Mutations in an antibody Fv modelled against a nuclear transport factor 2 family protein

The target was a nuclear transport factor 2 family protein from an Alphaproteobacteria bacterium.

Target sequence: MVPFPCLKEVVVNSIENRLRLAELGPDPEFFAQVLADDAVLDSQQAKAQVVEAHRGDKGAKFTKVEMSDFQFVDHGTVVVVTCSGTYAGPQWSGTLKFMRVWLNKDGKWQIIAGSISK

Starting Fv, numbered sequentially along each chain: VH: QVQLVQSGAEVKETGESLNISCKVSGNDDTVYIISWVRQMPGNGLEWMGRIYPSKSKTNYRPSFQGHVTISADKSTSTAYLQWRSLKASDTAMYYCARDSVDFNKEIYQYISFPIWGQGTMVTVSS VL: EIVMTQSPLTLPVTPGAPASISCRSSQSLVDSDGYSYLDWYLQKPGQSPQLLIYLASNRASGVPDRFSGSGSGTDFTLKISRVEAEDVGVYYCMQHLEDIDFGQGTRLEIK

Predicted starting complex, target first:
Amino acid sequence: MVPFPCLKEVVVNSIENRLRLAELGPDPEFFAQVLADDAVLDSQQAKAQVVEAHRGDKGAKFTKVEMSDFQFVDHGTVVVVTCSGTYAGPQWSGTLKFMRVWLNKDGKWQIIAGSISK
Amino acid sequence: QVQLVQSGAEVKETGESLNISCKVSGNDDTVYIISWVRQMPGNGLEWMGRIYPSKSKTNYRPSFQGHVTISADKSTSTAYLQWRSLKASDTAMYYCARDSVDFNKEIYQYISFPIWGQGTMVTVSS
Amino acid sequence: EIVMTQSPLTLPVTPGAPASISCRSSQSLVDSDGYSYLDWYLQKPGQSPQLLIYLASNRASGVPDRFSGSGSGTDFTLKISRVEAEDVGVYYCMQHLEDIDFGQGTRLEIK
Repeated sequence: MVPFPCLKEVVVNSIENRLRLAELGPDPEFFAQVLADDAVLDSQQAKAQVVEAHRGDKGAKFTKVEMSDFQFVDHGTVVVVTCSGTYAGPQWSGTLKFMRVWLNKDGKWQIIAGSISK
Repeated sequence: QVQLVQSGAEVKETGESLNISCKVSGNDDTVYIISWVRQMPGNGLEWMGRIYPSKSKTNYRPSFQGHVTISADKSTSTAYLQWRSLKASDTAMYYCARDSVDFNKEIYQYISFPIWGQGTMVTVSS
Repeated sequence: EIVMTQSPLTLPVTPGAPASISCRSSQSLVDSDGYSYLDWYLQKPGQSPQLLIYLASNRASGVPDRFSGSGSGTDFTLKISRVEAEDVGVYYCMQHLEDIDFGQGTRLEIK
């Protein structure tokens, strides 16, 4: 029997679900809130590039975004998350694997590193 | 506007089974925990247990382990509290309560019970 | 199980006067993040409980600023700077560090 998740895992999982909704919106302001200014992202993307990619006139319009296979590794003020994302939309459909590193600083969780793979 | 709407009052006899419900409405967030809280007549609040529906995990106060079953149906956003055999001492008001994460002012803080159901009164006669 | 002990159990207060309710836990409620996992709830007559204070000192949305929470570790206090008639009810502290335990409640009355 798997034990009941710790509070940090519950909080980070809730933020991850809100992030999923921000991909559906899309909601660039939520991405701007959760990405640390100095976040290390795949392919040398800057935070500004990720936020701009989710603006309404430029963002992909997905009809489905589902996240699954979450794994959480708790390192105190840091939580490492891996998951799979299944996307459906008129421009693209597919499954991606994500890794995100979340840092809690003074009660605020932000993504400080992330990667995407197939 | 997230609301918890509980099923109506119940009048039962000892030994009968019972299933009461708590429906989450007004929100599309699928990541939350539902707790059940008992309040016996004239007494304080007593946490019974909780369910994390997205992970299918339950956690009970030891004194309620084996006496009640907490479950959820994700497709209807409904949590349940079930008895196989009611006792007279089960006469009480039963609340469901839901957690939240506060996204205001960019501080993401956990809040245990910002949202409560209206309560379900259960009366068990011997 | 963490035992939560409130005092007083009944608190008669003159309207407009301050009120103070104490809550003690049998073990520290501080987690590795530095927060004390202690909330305060009010149950007005005939109503469901409502959140007042979370994580020892944070007021919930819509709660008047005459309510304040303080304390850390094992000793916590809820204060009402000027009690109003609408503040009548039972106040509960609650720990949520390990499972969940409520205090026995403090019934605030107008005298």

Every structure and binding outcome described here came from prediction, and none from measurement.

The first trial, heavy-chain R50K in CDR-H2, was predicted to be tolerated. Lysine kept the positive charge and, like arginine, lay against target F4, although heavy-chain V31 and K57 lost contact with target N17 and P5, respectively. The starting design remained the parent.

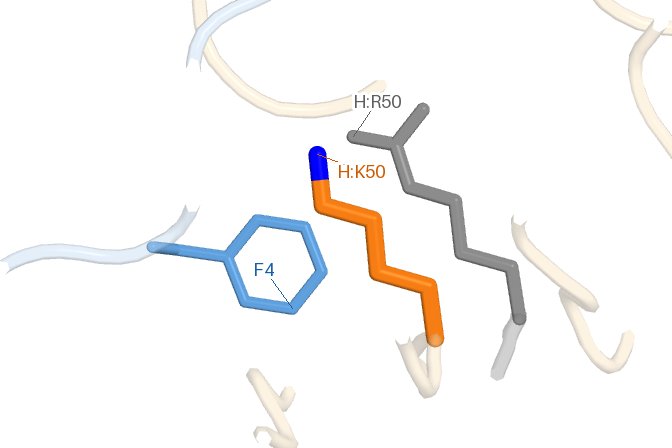
Heavy-chain R50K beside target F4, with the old side chain gray, the new one orange and target residues blue. Throughout, dashed lines are the polar contacts of just the one model drawn; the discussion ignores those that don't recur across predictions.

Heavy-chain I107V/F113L, in CDR-H3, was predicted to improve binding and became the parent. Isoleucine had only grazed target G107, whereas the shorter valine settled against this loop glycine. Neither residue at position 113 made steady contact. Elsewhere, target E9 gained a hydrogen bond with heavy-chain Y52 and a salt bridge with K55, while heavy-chain V31 and F103 lost some packing. The contributions of the two mutations could not be separated.

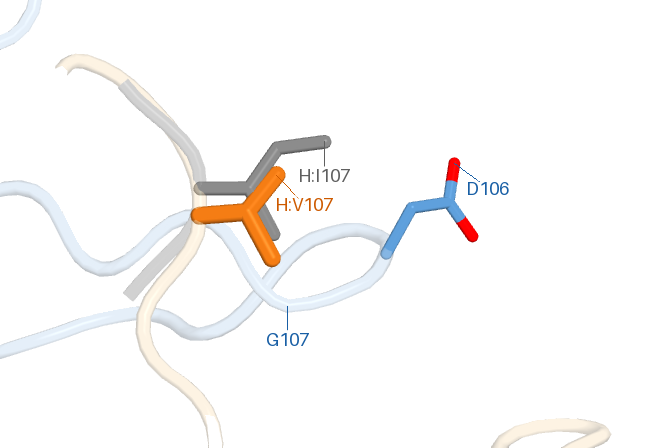
Heavy-chain I107V with target D106 and G107.

Heavy-chain V31T/E106R was predicted to bind more weakly than the parent. In CDR-H1, V31 had packed against target V10 and N13, with a backbone hydrogen bond to N13; the more polar threonine met N17 instead. In CDR-H3, E106 had rested against target K108, which arginine scarcely reached, possibly because like charges repel. The bonds to target E9 also disappeared. Either mutation could have been responsible.

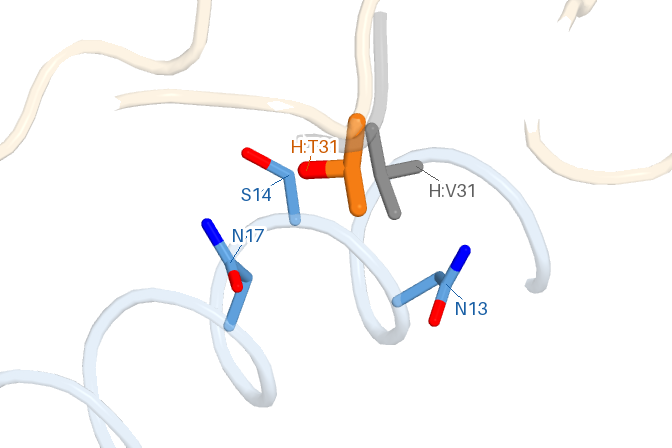
Heavy-chain V31T with target N13, S14 and N17, the parent superposed on the new pose.

The CDR-H1 mutation heavy-chain T30L was predicted to impair binding. Threonine had brushed target N13, and leucine only brushed N17, so its added hydrophobic surface found little to cover. In CDR-H3, heavy-chain V107 lost its packing on target G107 and Y108 lost its backbone hydrogen bond to the same residue. The local contacts did not explain these distant changes.

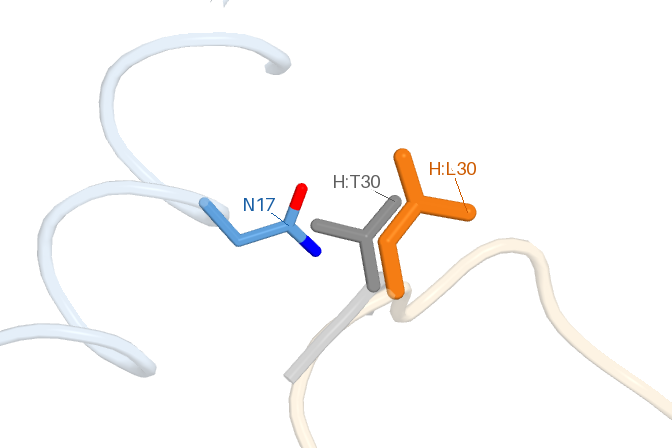
Heavy-chain T30L with target N17, the parent superposed on the new pose.

Heavy-chain R50Y was predicted to be severely damaging. Arginine had packed against target F4, but the tyrosine variant could not be placed reliably on the target, so its contacts were unknown. An aromatic ring might seem a natural partner for phenylalanine, yet it brought no benefit here.

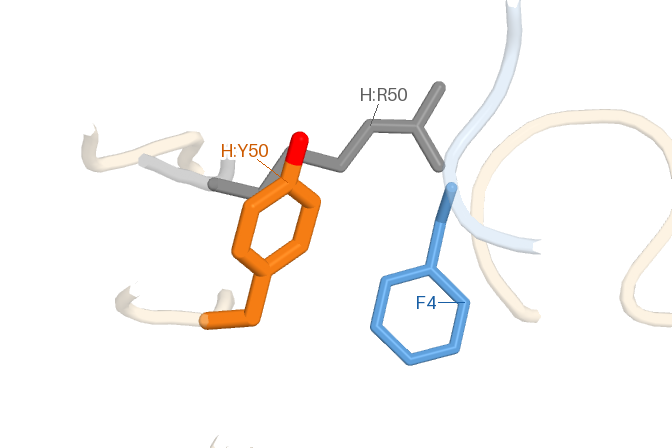
Heavy-chain R50Y with target F4.

Heavy-chain K55Q, in CDR-H2, was predicted to be advantageous and was carried forward. Lysine had formed a salt bridge with target E9, whereas neutral glutamine lightly touched E9, N13 and F72. Heavy-chain Y52 moved its hydrogen bond from target E9 to N13, and heavy-chain V31 and K57 gained contact with target N17 and V2, respectively. Exposed salt bridges often contribute little, and this arrangement may have been worth more than the ion pair.

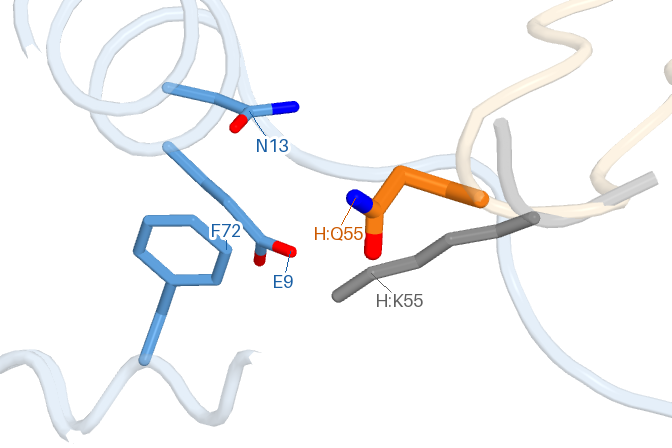
Heavy-chain K55Q with target E9, N13 and F72, the parent superposed on the new pose.

Heavy-chain R50W/Y108L was predicted to bind much more weakly. Y108 of CDR-H3 had packed against target I15, Q33 and V34 and hydrogen-bonded to Q33. Leucine, shorter and without a hydroxyl, made only a glancing contact with G107. Tryptophan still met target F4, but the pose shifted and heavy-chain I33 and Y52 lost that residue. A new salt bridge between light-chain D31 and target K8 did not compensate. Both mutations were plausible causes.

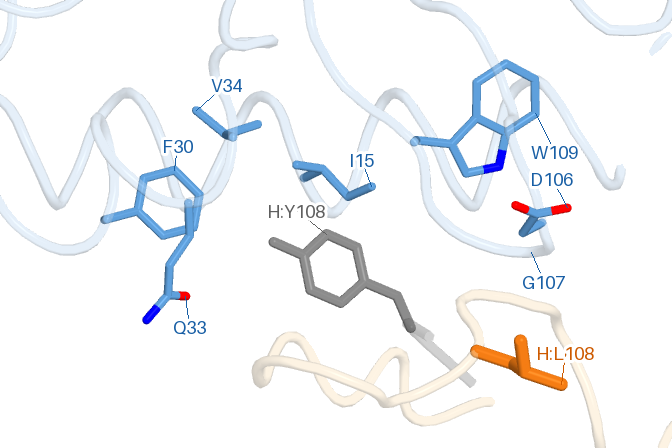
Heavy-chain Y108L with target I15, F30, Q33, V34, D106, G107 and W109.

When heavy-chain R50K was tried on the current parent, it was predicted to impair binding severely. Lysine again packed on target F4, and heavy-chain K57 again lost target P5, but this time heavy-chain Y108 also lost target Q33 and V34. The contrast with the first trial suggested that tolerance of lysine depended on the surrounding sequence.

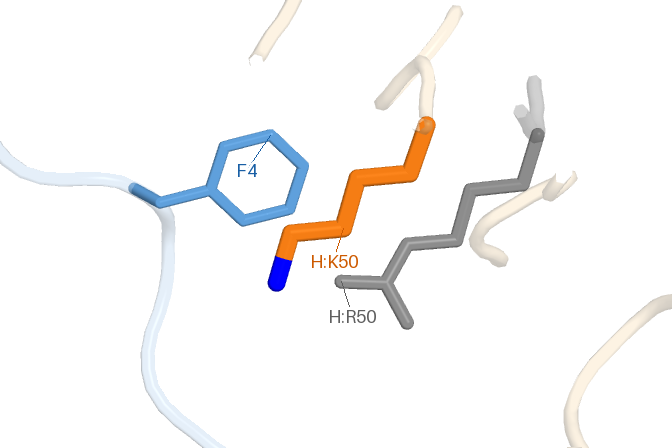
Heavy-chain R50K with target F4.

Heavy-chain F103M, in CDR-H3, left predicted binding essentially unchanged and was not retained. Phenylalanine had covered target S14, I15, R18 and F30, and methionine kept all but F30. Heavy-chain V101 gained target V11, while Y108 lost target V34. A flexible hydrophobic side chain apparently served about as well as the ring.

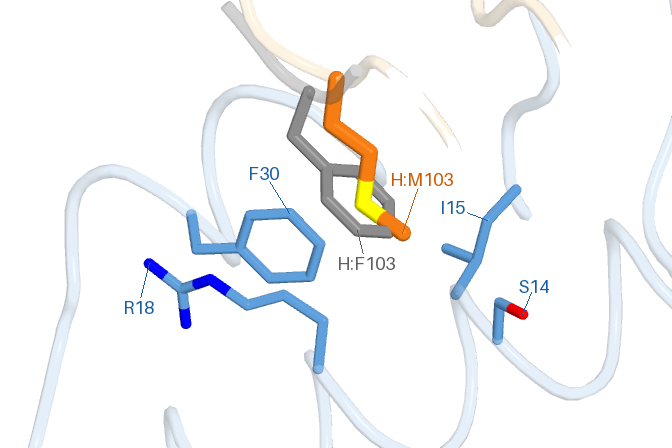
Heavy-chain F103M with target S14, I15, R18 and F30.

Weaker binding was predicted for heavy-chain E106Q. Both glutamate and glutamine made only marginal contact with target K108. Heavy-chain Y108 gained target W109 but lost V34, and heavy-chain F103 lost target F30. Because the mutation preserved size while removing charge, attraction to the lysine may have mattered even without close contact, consistent with the earlier result for the pair containing E106R.

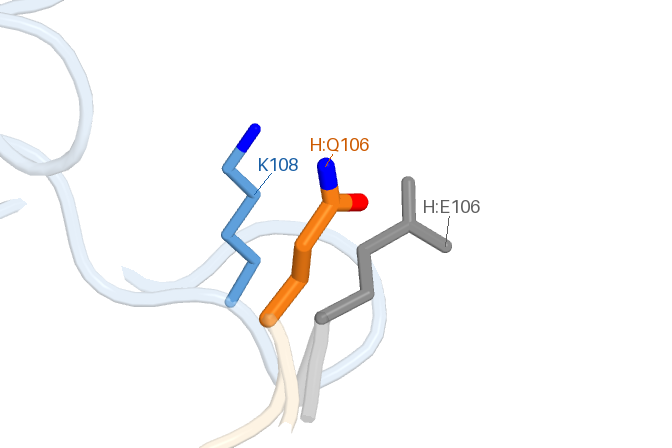
Heavy-chain E106Q with target K108.

Heavy-chain I33L/I34L, in CDR-H1, was predicted to be damaging. Leucine at position 33 met target F4 and V10 just as isoleucine had, and position 34 had no lasting contact in either form. Heavy-chain F103 and Y110 lost target F30 and V10, respectively. Altered side-chain branching may have disturbed the loops, but the contacts did not single out either mutation.

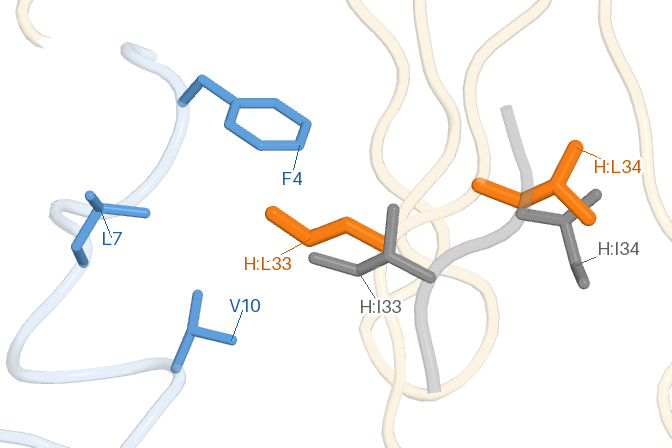
Heavy-chain I33L/I34L with target F4, L7 and V10.

For heavy-chain R50Y/F103L, the prediction was weaker binding. Tyrosine now had a defined position against target F4 and P5, but heavy-chain I33 and N59 lost F4 and K57 lost P5, suggesting that the ring displaced its neighbors. Leucine at position 103 kept target S14 and R18 but not I15 or F30. A new salt bridge from heavy-chain K57 to target E9 did not offset these losses.

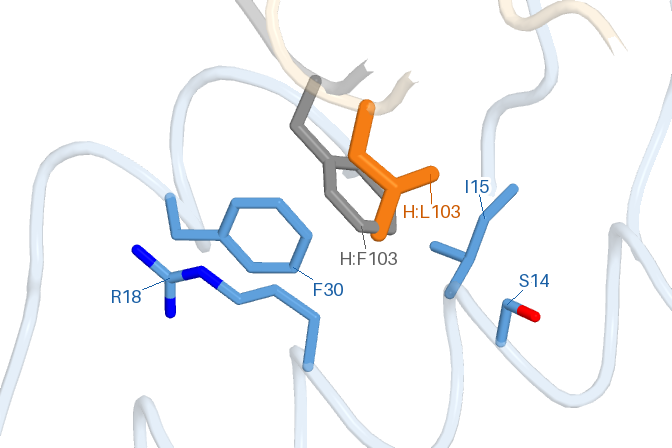
Heavy-chain F103L with target S14, I15, R18 and F30.

Heavy-chain D28Q/N59L was predicted to be highly damaging. D28 in CDR-H1 had just reached target R20 and L21, whereas glutamine made no consistent contact. In CDR-H2, leucine packed on target F4 as asparagine had. Loss of a negative charge near R20 may have contributed, but these small contact changes did not account for so large an effect.

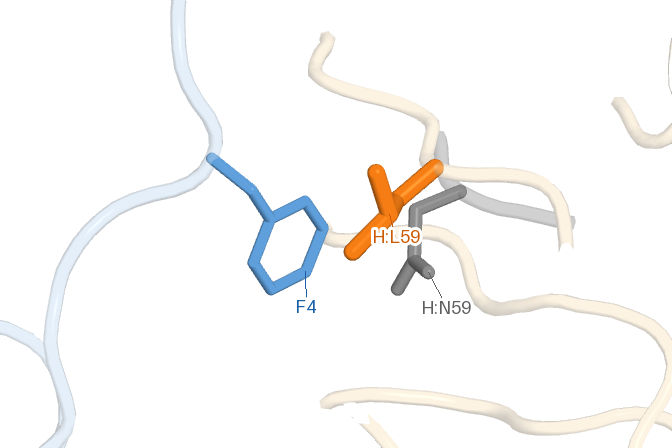
Heavy-chain N59L with target F4.

Heavy-chain S100K/D102E, in CDR-H3, was predicted to bind more tightly and became the parent. Neither original residue had engaged the target steadily, nor did the new lysine, and the longer glutamate only skimmed target R18. Between them, heavy-chain V101 gained packing on target V11 and a backbone hydrogen bond to R18. Heavy-chain F103 left target S14, I15 and R18 for Q33. The pair therefore seemed to act indirectly, by reshaping the loop.

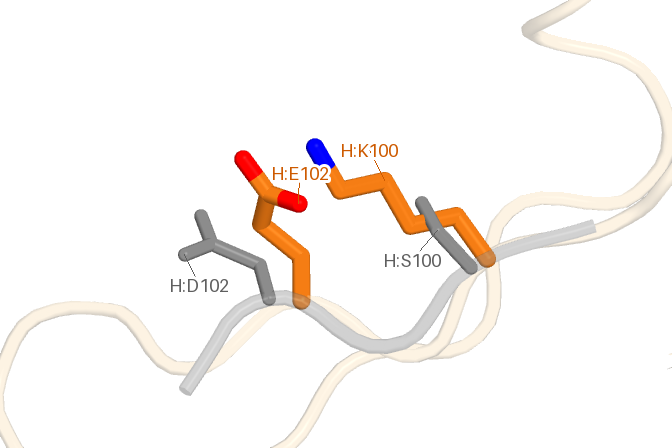
Heavy-chain S100K/D102E, with no target residue near enough to be drawn.

Heavy-chain S54V/D99E was predicted to impair binding greatly. S54 in CDR-H2 had hydrogen-bonded to target N13, which a valine side chain cannot do, and D99 in CDR-H3 had lightly touched target V10. No dependable pose emerged for the variant, so the lost hydroxyl and the longer acid both remained possible explanations.

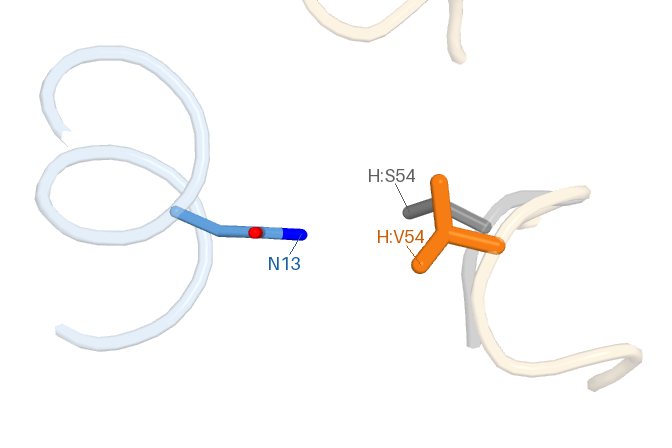
Heavy-chain S54V with target N13, the variant superposed on the parent's pose.

Heavy-chain D29E, in CDR-H1, was predicted to be tolerated, and the parent was kept. Aspartate had hydrogen-bonded to target N17, while the longer glutamate formed a salt bridge with R18 instead. One polar interaction apparently replaced another of similar value.

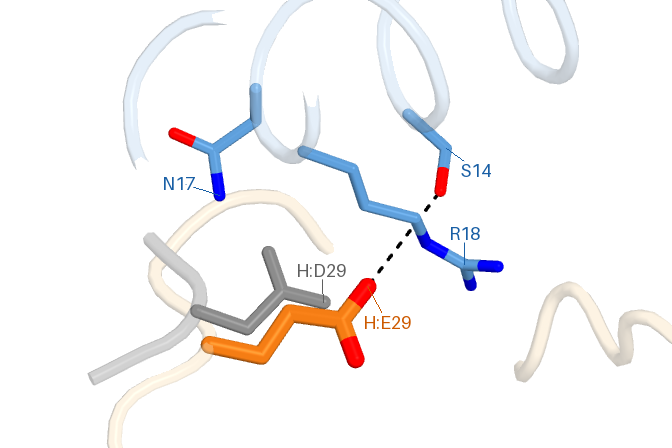
Heavy-chain D29E with target S14, N17 and R18.

The best design overall carried heavy-chain K55Q/S100K/D102E/I107V/F113L and an unchanged light chain. It was predicted to bind much more tightly than the starting design, with a confidently modelled interface.

Final sequence: VH: QVQLVQSGAEVKETGESLNISCKVSGNDDTVYIISWVRQMPGNGLEWMGRIYPSQSKTNYRPSFQGHVTISADKSTSTAYLQWRSLKASDTAMYYCARDKVEFNKEVYQYISLPIWGQGTMVTVSS VL: EIVMTQSPLTLPVTPGAPASISCRSSQSLVDSDGYSYLDWYLQKPGQSPQLLIYLASNRASGVPDRFSGSGSGTDFTLKISRVEAEDVGVYYCMQHLEDIDFGQGTRLEIK

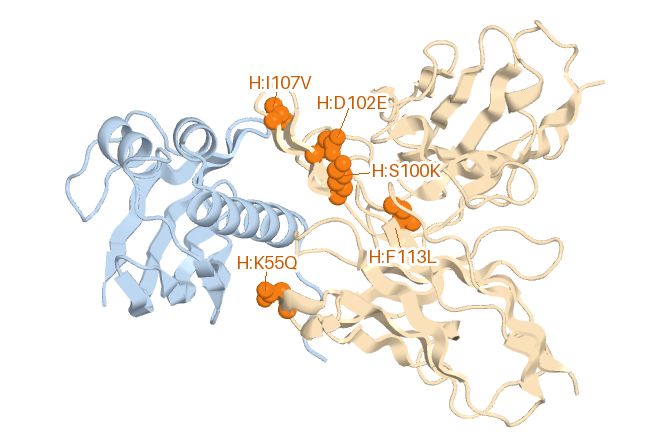
The final complex, with the target pale blue, the Fv pale orange and side chains that differ from the start shown as orange spheres.

Overall, the predictions favored an interface carried by the heavy chain. Its I33, R50, Y52, K57 and N59 surrounded target F4, and arginine was the most dependable residue tried at position 50. Hydrophobic and aromatic side chains at heavy-chain V31, V101, Y108 and Y110 covered the target helix from L7 to N17, helped by light-chain Y37 at L7. The amides of target N13, N17 and Q33 were met by hydrogen-bonding groups from heavy-chain Y52 and S54, D29 and Y108, respectively.

The predictions also favored neutral glutamine over lysine at heavy-chain position 55 and glutamate at 106, which formed a salt bridge with target K108 in the final model. Heavy-chain V107 against target G107, and K100 with E102, were favored as parts of paired mutations. Methionine at 103 and glutamate at 29 were acceptable in the parents tested. The changes to avoid were replacement of heavy-chain R50, loss of the charge at 106 and leucine at 30. Evidence from paired mutations also argued, less directly, against altering heavy-chain D28, V31, I33, I34, S54, N59, D99 or Y108, even where the replacement looked conservative.